# Matching a Mixed Surface: A Minibinder Against an IS1595 Family Transposase

The target is an IS1595 family transposase from *Bacteroides*, and the site is mostly helical. Its chemistry is mixed. Greasy residues (I5, L13, I34, V37, L44, L45) and aromatic ones (Y10, W20) want to be covered by nonpolar side chains. Among them sit charges of both signs: K7 and K40 are positive, D17 and E30 negative. A binder must bury the first kind without leaving the second unanswered.

Target sequence: MSIKIDKRAYMKLIKEDLDWLNKECPDGLEKEHIKAVLCKSIDLLYPAQLKDEKHKGVCPYCGSTKVVMFDADNDICNKCGKYFPGK

The binder is a 75-residue minibinder that meets this site with two helices.

Starting binder sequence: SPEIEKEKEFLREAIRRIMINFIFFTIITEQELLEMKNKGASEEDIEEKAKRFEEVSDEYEEILDKLIKALKELN

No laboratory has tested any of this: the structures, and the calls of better or worse, all come from a computational model.

In the starting design, helix 1 of the binder runs from F10, near target W20, to E32, which pairs with target K7. Helix 2 runs from K49, near target L44, to K66, which pairs with target E30. This design is the first current lead.

## E32Y/L67V

Under E32Y/L67V, the predicted affinity of this binder moves downward. In the current lead, E32 forms a salt bridge with target K7. Y32 gives that up, packing instead on target L45 and F70 and hydrogen bonding to D71. L67 has only marginal contact with target I34, and V67 is no different. A likely reason is that neutral tyrosine cannot answer the lysine's charge, though the two substitutions were not separated. The lead is unchanged.

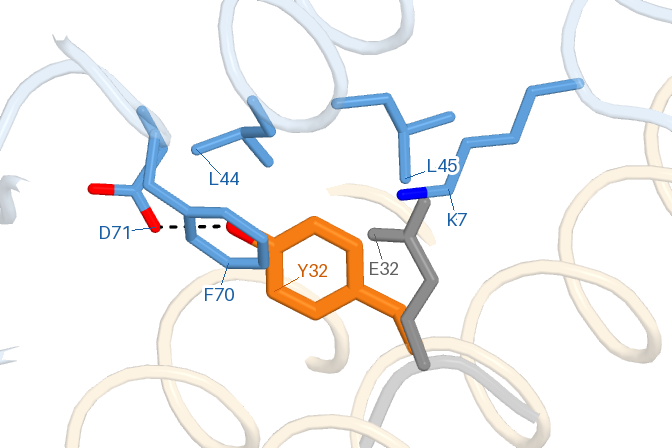
E32Y with target K7, L44, L45, F70 and D71 in blue; the old side chain is gray, the new one orange, and the old binder is laid onto the new pose. Here and below, any dashes link polar atoms that lie close in one sampled model; the text counts only contacts that most of the models share.

## T29I/V56I

Modeling suggests that, upon T29I/V56I, the binder retains its affinity for the target. Both positions start at the margin of the interface. I29 now packs on target L44 and L45, and I56 on K40 and L44. The added greasy contact suits the leucines, but perhaps these spots are too peripheral for it to count. The starting design remains the lead.

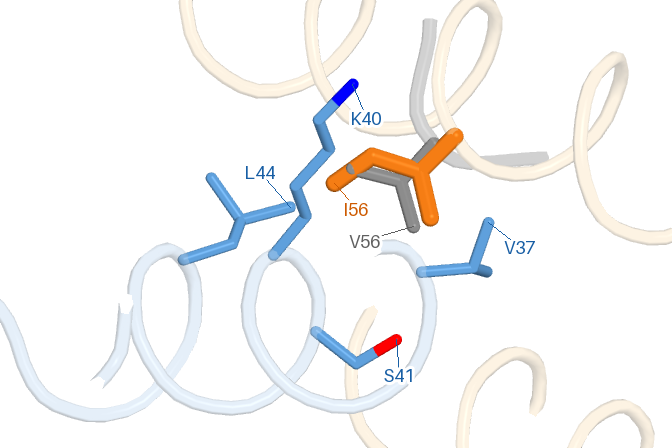
V56I beside target V37, K40, S41 and L44.

## I18Y/F25S

The I18Y/F25S mutant of the binder loses affinity, by prediction. Y18 keeps the contact with target I34 and adds V37. F25, however, packs on target Y10, S41, L44 and L45, and S25 retains only faint contact with the first three. Serine is small and polar, so it probably leaves this greasy patch poorly covered. Neither substitution is carried forward.

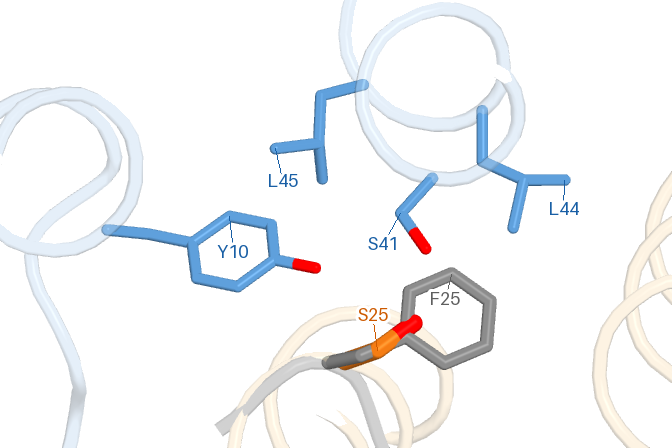
F25S beside target Y10, S41, L44 and L45.

## R17E

R17E leaves the binder a far weaker binder, according to the model. R17 packs on target D17 and W20 and forms a salt bridge with D17. With E17 the model no longer settles on a reliable placement, so its new contacts cannot be read. The natural inference is charge: a negative side chain would face a negative aspartate. The lead keeps R17.

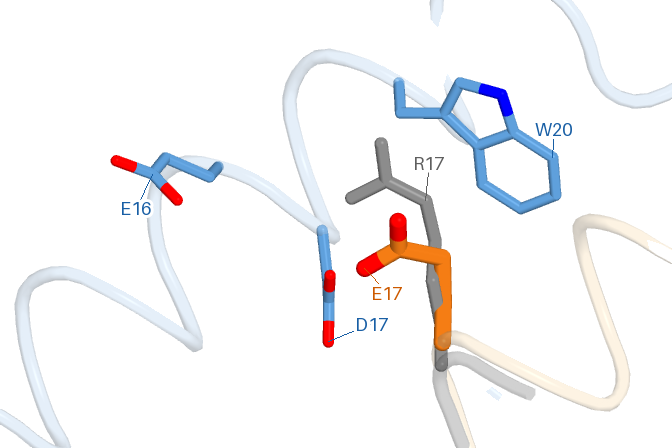
R17E beside target E16, D17 and W20.

## I20T/F25K

Introduced into the binder, I20T/F25K gives a predicted affinity that is severely compromised. I20 only grazes target L13, while F25 covers Y10, S41, L44 and L45. Again the mutant has no trustworthy placement. Lysine's charge is a poor match for the greasy surface under F25, which may explain much of the loss, but I20T came along with it. The lead stands.

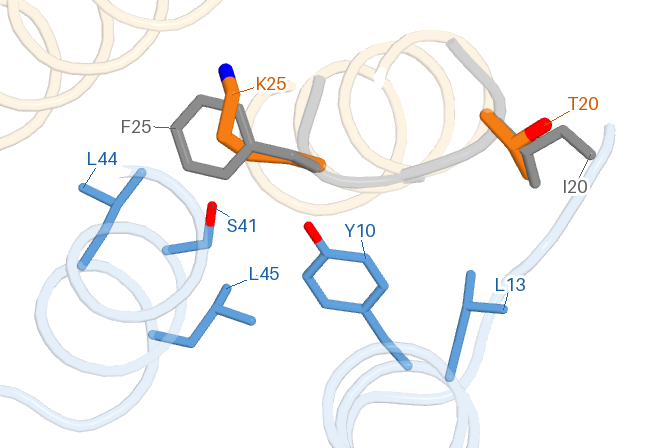
F25K and I20T beside target Y10, L13, S41, L44 and L45.

## I28L

Under I28L, the predicted affinity of this binder does not move. I28 packs on target I5, K7, Y10 and L45; L28 keeps all of these but K7. Leucine and isoleucine are equal in size and equally greasy, so near-equivalence is unsurprising. The lead retains I28 for now.

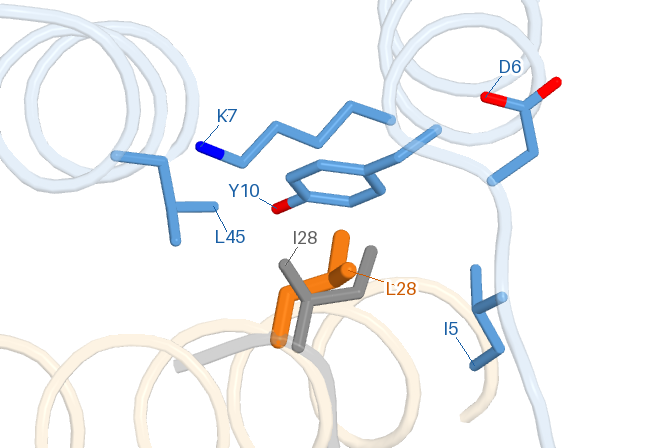
I28L beside target I5, D6, K7, Y10 and L45.

## F24Q/R52T/E59K/L67F

Modeling suggests that, upon F24Q/R52T/E59K/L67F, the binder loses a great deal of affinity for the target. Q24 keeps target Y10 and L13 but drops I5. K59 loses the salt bridge that E59 made with target K40. T52 still packs on L44, and F67 gains contact with E30 and I34. Placing lysine near lysine is one plausible cause and putting a polar side chain on a greasy patch another; four simultaneous substitutions cannot be ranked. None is kept.

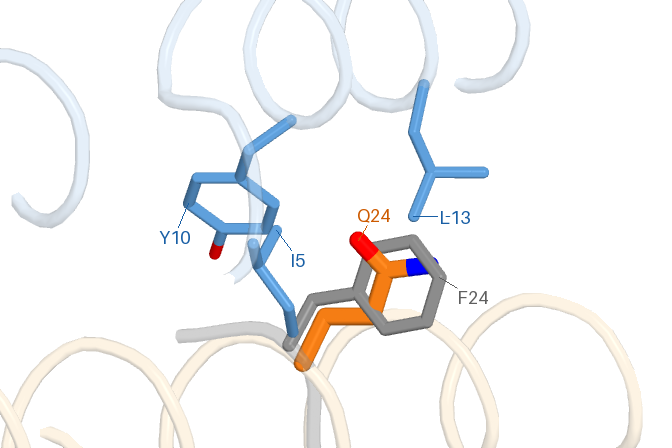
F24Q beside target I5, Y10 and L13.

## R17Y/E32V

The R17Y/E32V mutant of the binder loses much of its affinity, by prediction. Each substitution removes a charged partner: R17 pairs with target D17, and E32 with target K7. No dependable placement emerges, so the new contacts are unknown. Y17 is neutral, which suggests that losing the positive charge may hurt even without a negative one in its place. The lead is still the starting design.

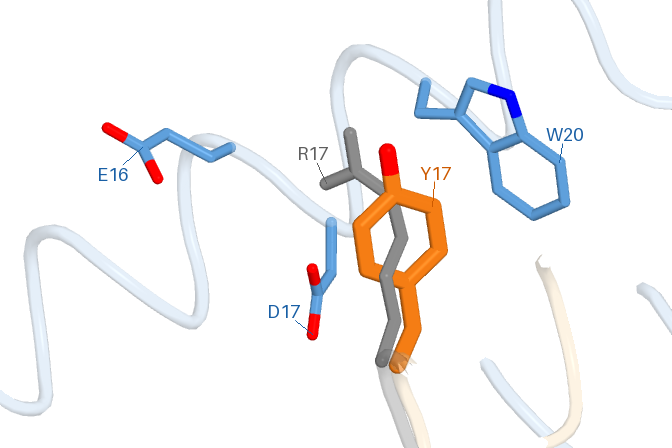
R17Y beside target E16, D17 and W20.

## E13D/I20L/F24R/K49R

E13D/I20L/F24R/K49R leaves the binder a weaker binder, according to the model. D13 still packs on target W20, and L20 has no steady contact. R49 hydrogen bonds to the backbone of target L44. R24 keeps Y10 and L13 but loses I5, and nearby N21 loses its hydrogen bond to Y10. A charged side chain at position 24 seems ill suited to greasy neighbors, though the set was tested only together. Nothing carries over.

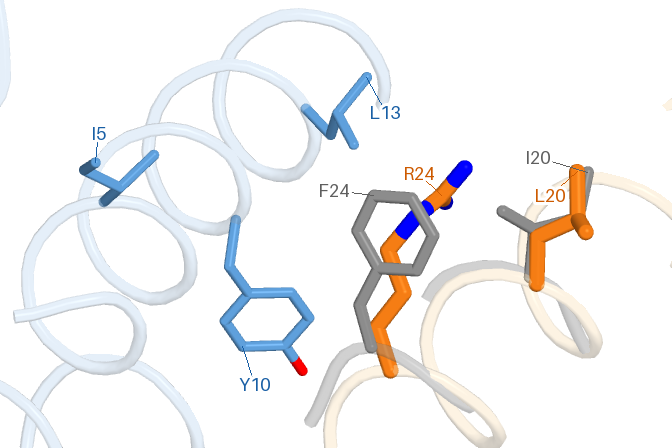
F24R and I20L beside target I5, Y10 and L13.

## N21Y

Introduced into the binder, N21Y gives a predicted affinity that is badly compromised. N21 hydrogen bonds to target Y10 and D17. Y21 keeps the bond to D17 and packs on L13 and L38, but loses Y10 altogether. Elsewhere, K49 leaves target L44 while F53 and V56 settle on it. Tyrosine is much bulkier than asparagine, so it may simply not fit here. The lead keeps N21.

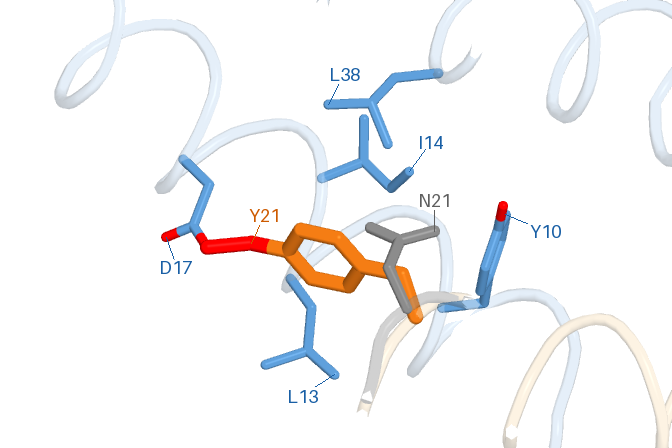
N21Y beside target Y10, L13, I14, D17 and L38.

## K66R

Under K66R, the predicted affinity of this binder moves upward. K66 forms a salt bridge with target E30; R66 preserves it and adds a hydrogen bond to target H33. E59 also gains a hydrogen bond to H33. Arginine keeps the positive charge while offering more hydrogen-bonding capacity, a likely source of the gain. K66R is carried forward, and the K66R mutant becomes the current lead.

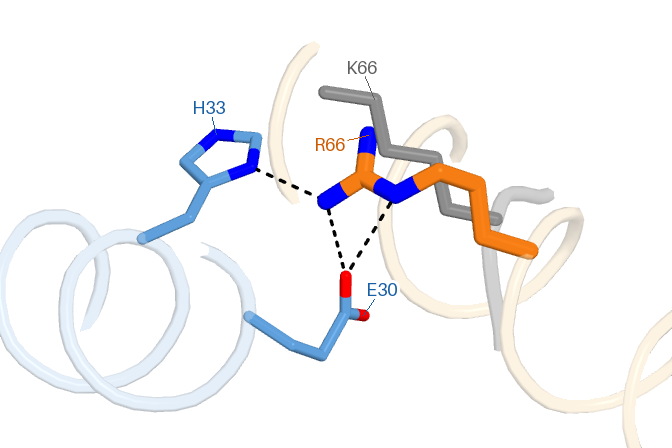
K66R beside target E30 and H33.

## F24M

Modeling suggests that, upon F24M, the binder retains its affinity for the target. M24 packs on the same three target residues as F24: I5, Y10 and L13. Methionine is also large and nonpolar, so this position may need greasy bulk more than an aromatic ring. The lead keeps F24.

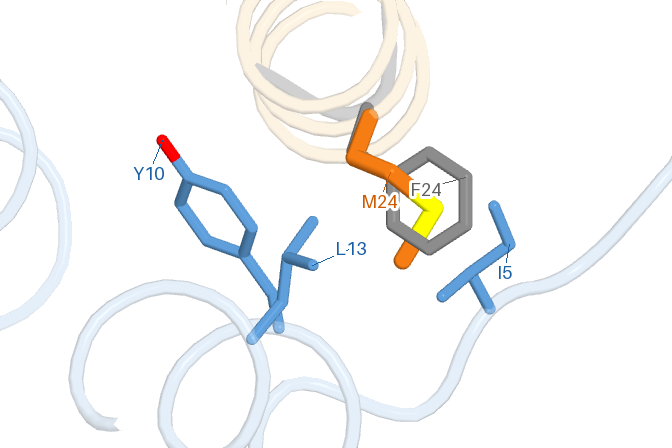
F24M beside target I5, Y10 and L13.

## F10I/I28L

The F10I/I28L mutant of the binder keeps its affinity, by prediction. F10 packs on target W20, E24, C25 and P26; I10 holds W20 and P26 and picks up L29. L28 keeps every contact of I28. Both replacements stay nonpolar, which probably explains the tolerance. The lead does not change.

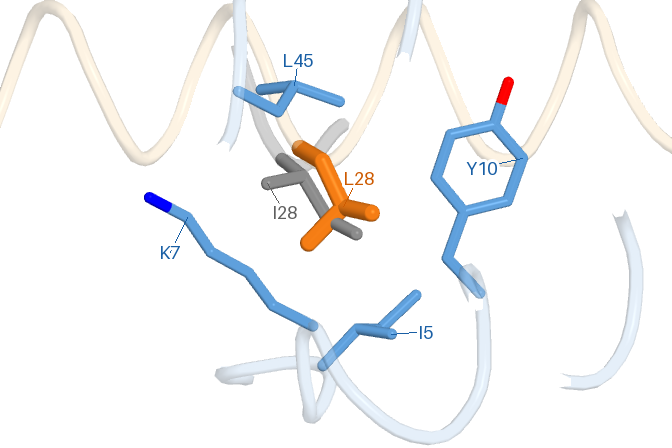
I28L beside target I5, K7, Y10 and L45.

## F10I/E30K/E32D/E35D

F10I/E30K/E32D/E35D leaves the binder an equally good binder, according to the model. I10 again keeps target W20 and P26. D32 retains the salt bridge with target K7, as its unchanged charge would suggest. Positions 30 and 35 have no steady target contact before or after. The K66R mutant remains the lead.

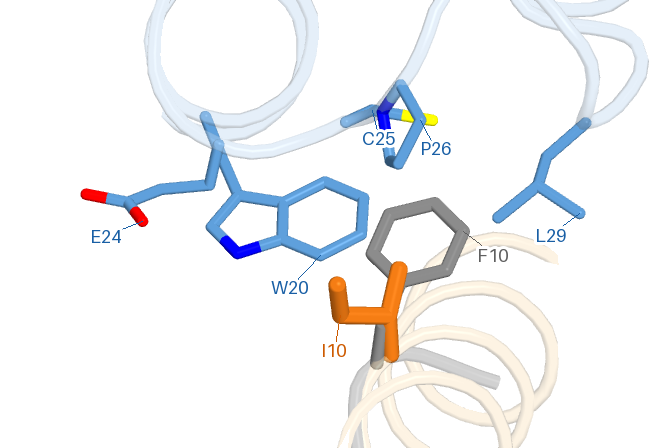
F10I beside target W20, E24, C25, P26 and L29.

## K49Y/F53V

Introduced into the binder, K49Y/F53V gives a predicted affinity that is improved. K49 packs on target L44; Y49 does too, and its side chain adds a hydrogen bond to the L44 backbone. Position 53 stays marginal. V56 now packs on K40 and L44, while F25 gives up L45. Tyrosine can offer both a ring and a polar group here, a plausible advantage, though F53V was not tested apart. Both substitutions join K66R in the new lead.

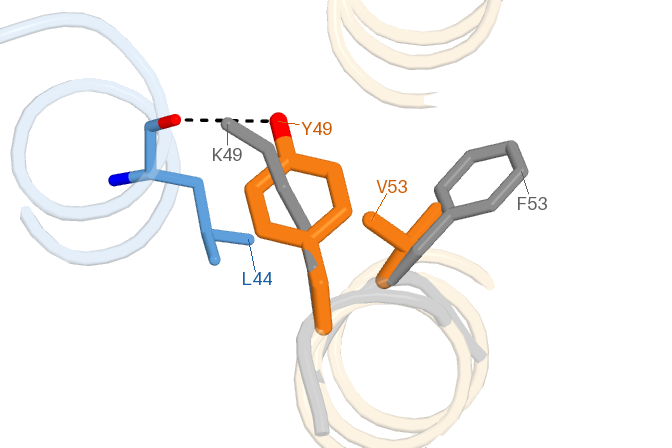
K49Y and F53V beside target L44.

## I28L/Q31R/V56I/Y60F

Under I28L/Q31R/V56I/Y60F, the predicted affinity of this binder moves upward. L28 trades target K7 for D6. The R31 side chain, like that of Q31, hydrogen bonds to the backbone of target I5. I56 keeps K40 and L44. F60 keeps V37 but gives up hydrogen bonds to Y10 and S41, and Y49 loses its bond to the L44 backbone. The contacts do not clearly explain the gain, nor which substitution brings it. All four are carried forward.

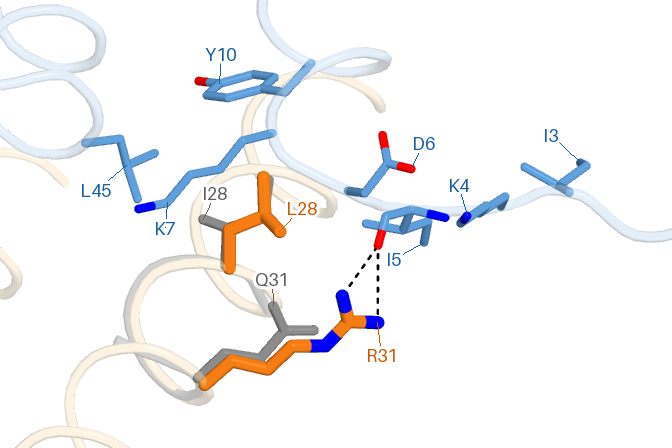
I28L and Q31R beside target I3, K4, I5, D6, K7, Y10 and L45.

## I27W/Y49V/F60W/I63H

Modeling suggests that, upon I27W/Y49V/F60W/I63H, the binder loses a great deal of affinity for the target. W27 still packs on target I5, and W60 gains L38 and a hydrogen bond to S41. V49, though, barely reaches L44, H63 loses I34, and both E59 and R66 lose their hydrogen bonds to H33. Weaker greasy cover at positions 49 and 63 may contribute, but the four cannot be untangled. The lead holds.

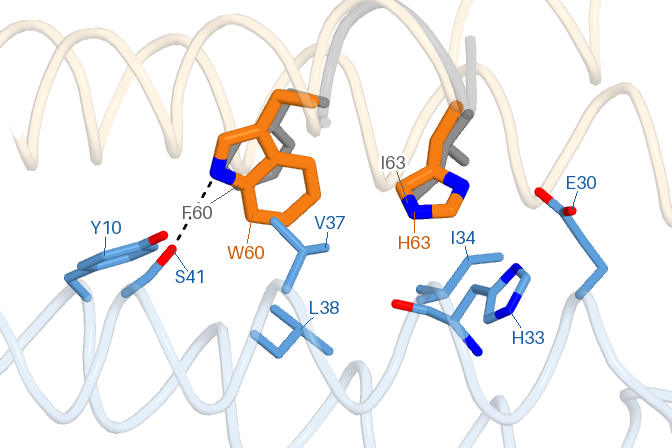
I63H and F60W beside target Y10, E30, H33, I34, V37, L38 and S41.

## F10I/R31F

The F10I/R31F mutant of the binder loses affinity, by prediction. I10 keeps target W20 and P26 but drops E24 and C25. F31 packs on target I5 but cannot make the side-chain hydrogen bond that R31 gives to the I5 backbone. That loss is a reasonable suspect, since F10I sat in two earlier mutants that held steady, although on an earlier lead. Neither substitution is kept.

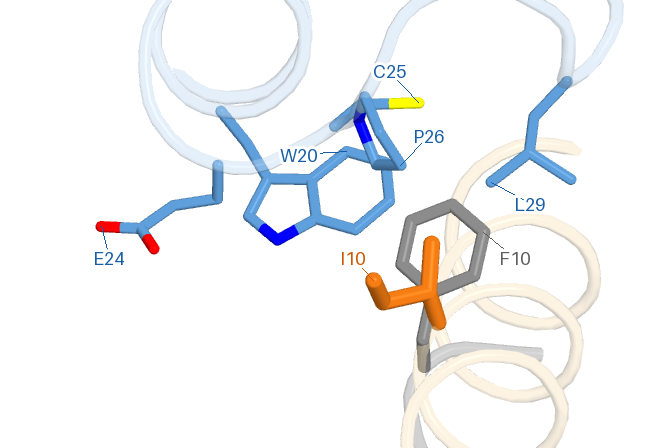
F10I beside target W20, E24, C25, P26 and L29.

## The final design

The last lead stands as the best design. It carries I28L, Q31R, K49Y, F53V, V56I, Y60F and K66R, and its predicted affinity is far better than that of the start.

Final binder sequence: SPEIEKEKEFLREAIRRIMINFIFFTILTERELLEMKNKGASEEDIEEYAKRVEEISDEFEEILDRLIKALKELN

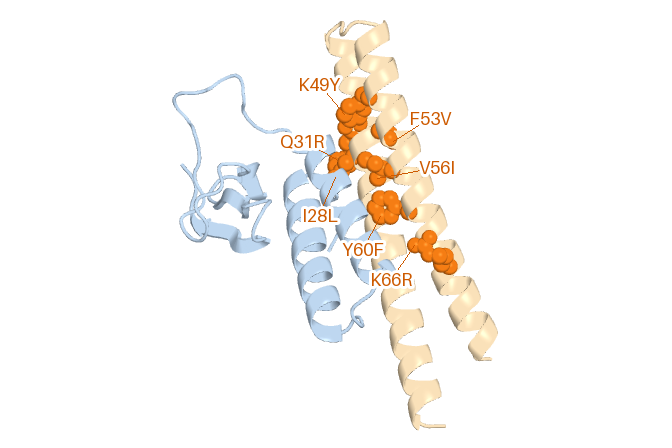
The whole final complex, with the target in pale blue, the binder in pale orange, and the side chains that differ from the start as orange spheres.

## What this target wants from a binder

The predictions favor matched charges at the edges. Position 17 wants arginine facing target D17; glutamate alone is far worse, and tyrosine fares no better in a pair. Position 66 prefers arginine to lysine, facing E30 and H33, the clearest single gain. Position 32 wants an acid for K7: aspartate is tolerated in a group, while tyrosine and valine appear only in losing pairs. Glutamate at 59 suits K40, and lysine there belongs to a failed set.

Between the charges, the predictions favor greasy bulk. Position 24 accepts phenylalanine or methionine, while glutamine and arginine occur only in weaker combinations. Position 25 seems to want phenylalanine, with serine and lysine both in losing pairs. Positions 10 and 28 tolerate exchange among nonpolar side chains, though F10I also appears in one losing pair. Isoleucine at 63 looks worth keeping.

Some positions ask for more particular chemistry. Asparagine at 21 should stay, since tyrosine alone costs a great deal. Tyrosine at 49 and arginine at 31 both arrive in improved groups, so their individual worth is likely but unproven. What the predictions advise against is reversing a charge that already has a partner, putting polar or charged groups on the greasy patch, and forcing bulk into position 21.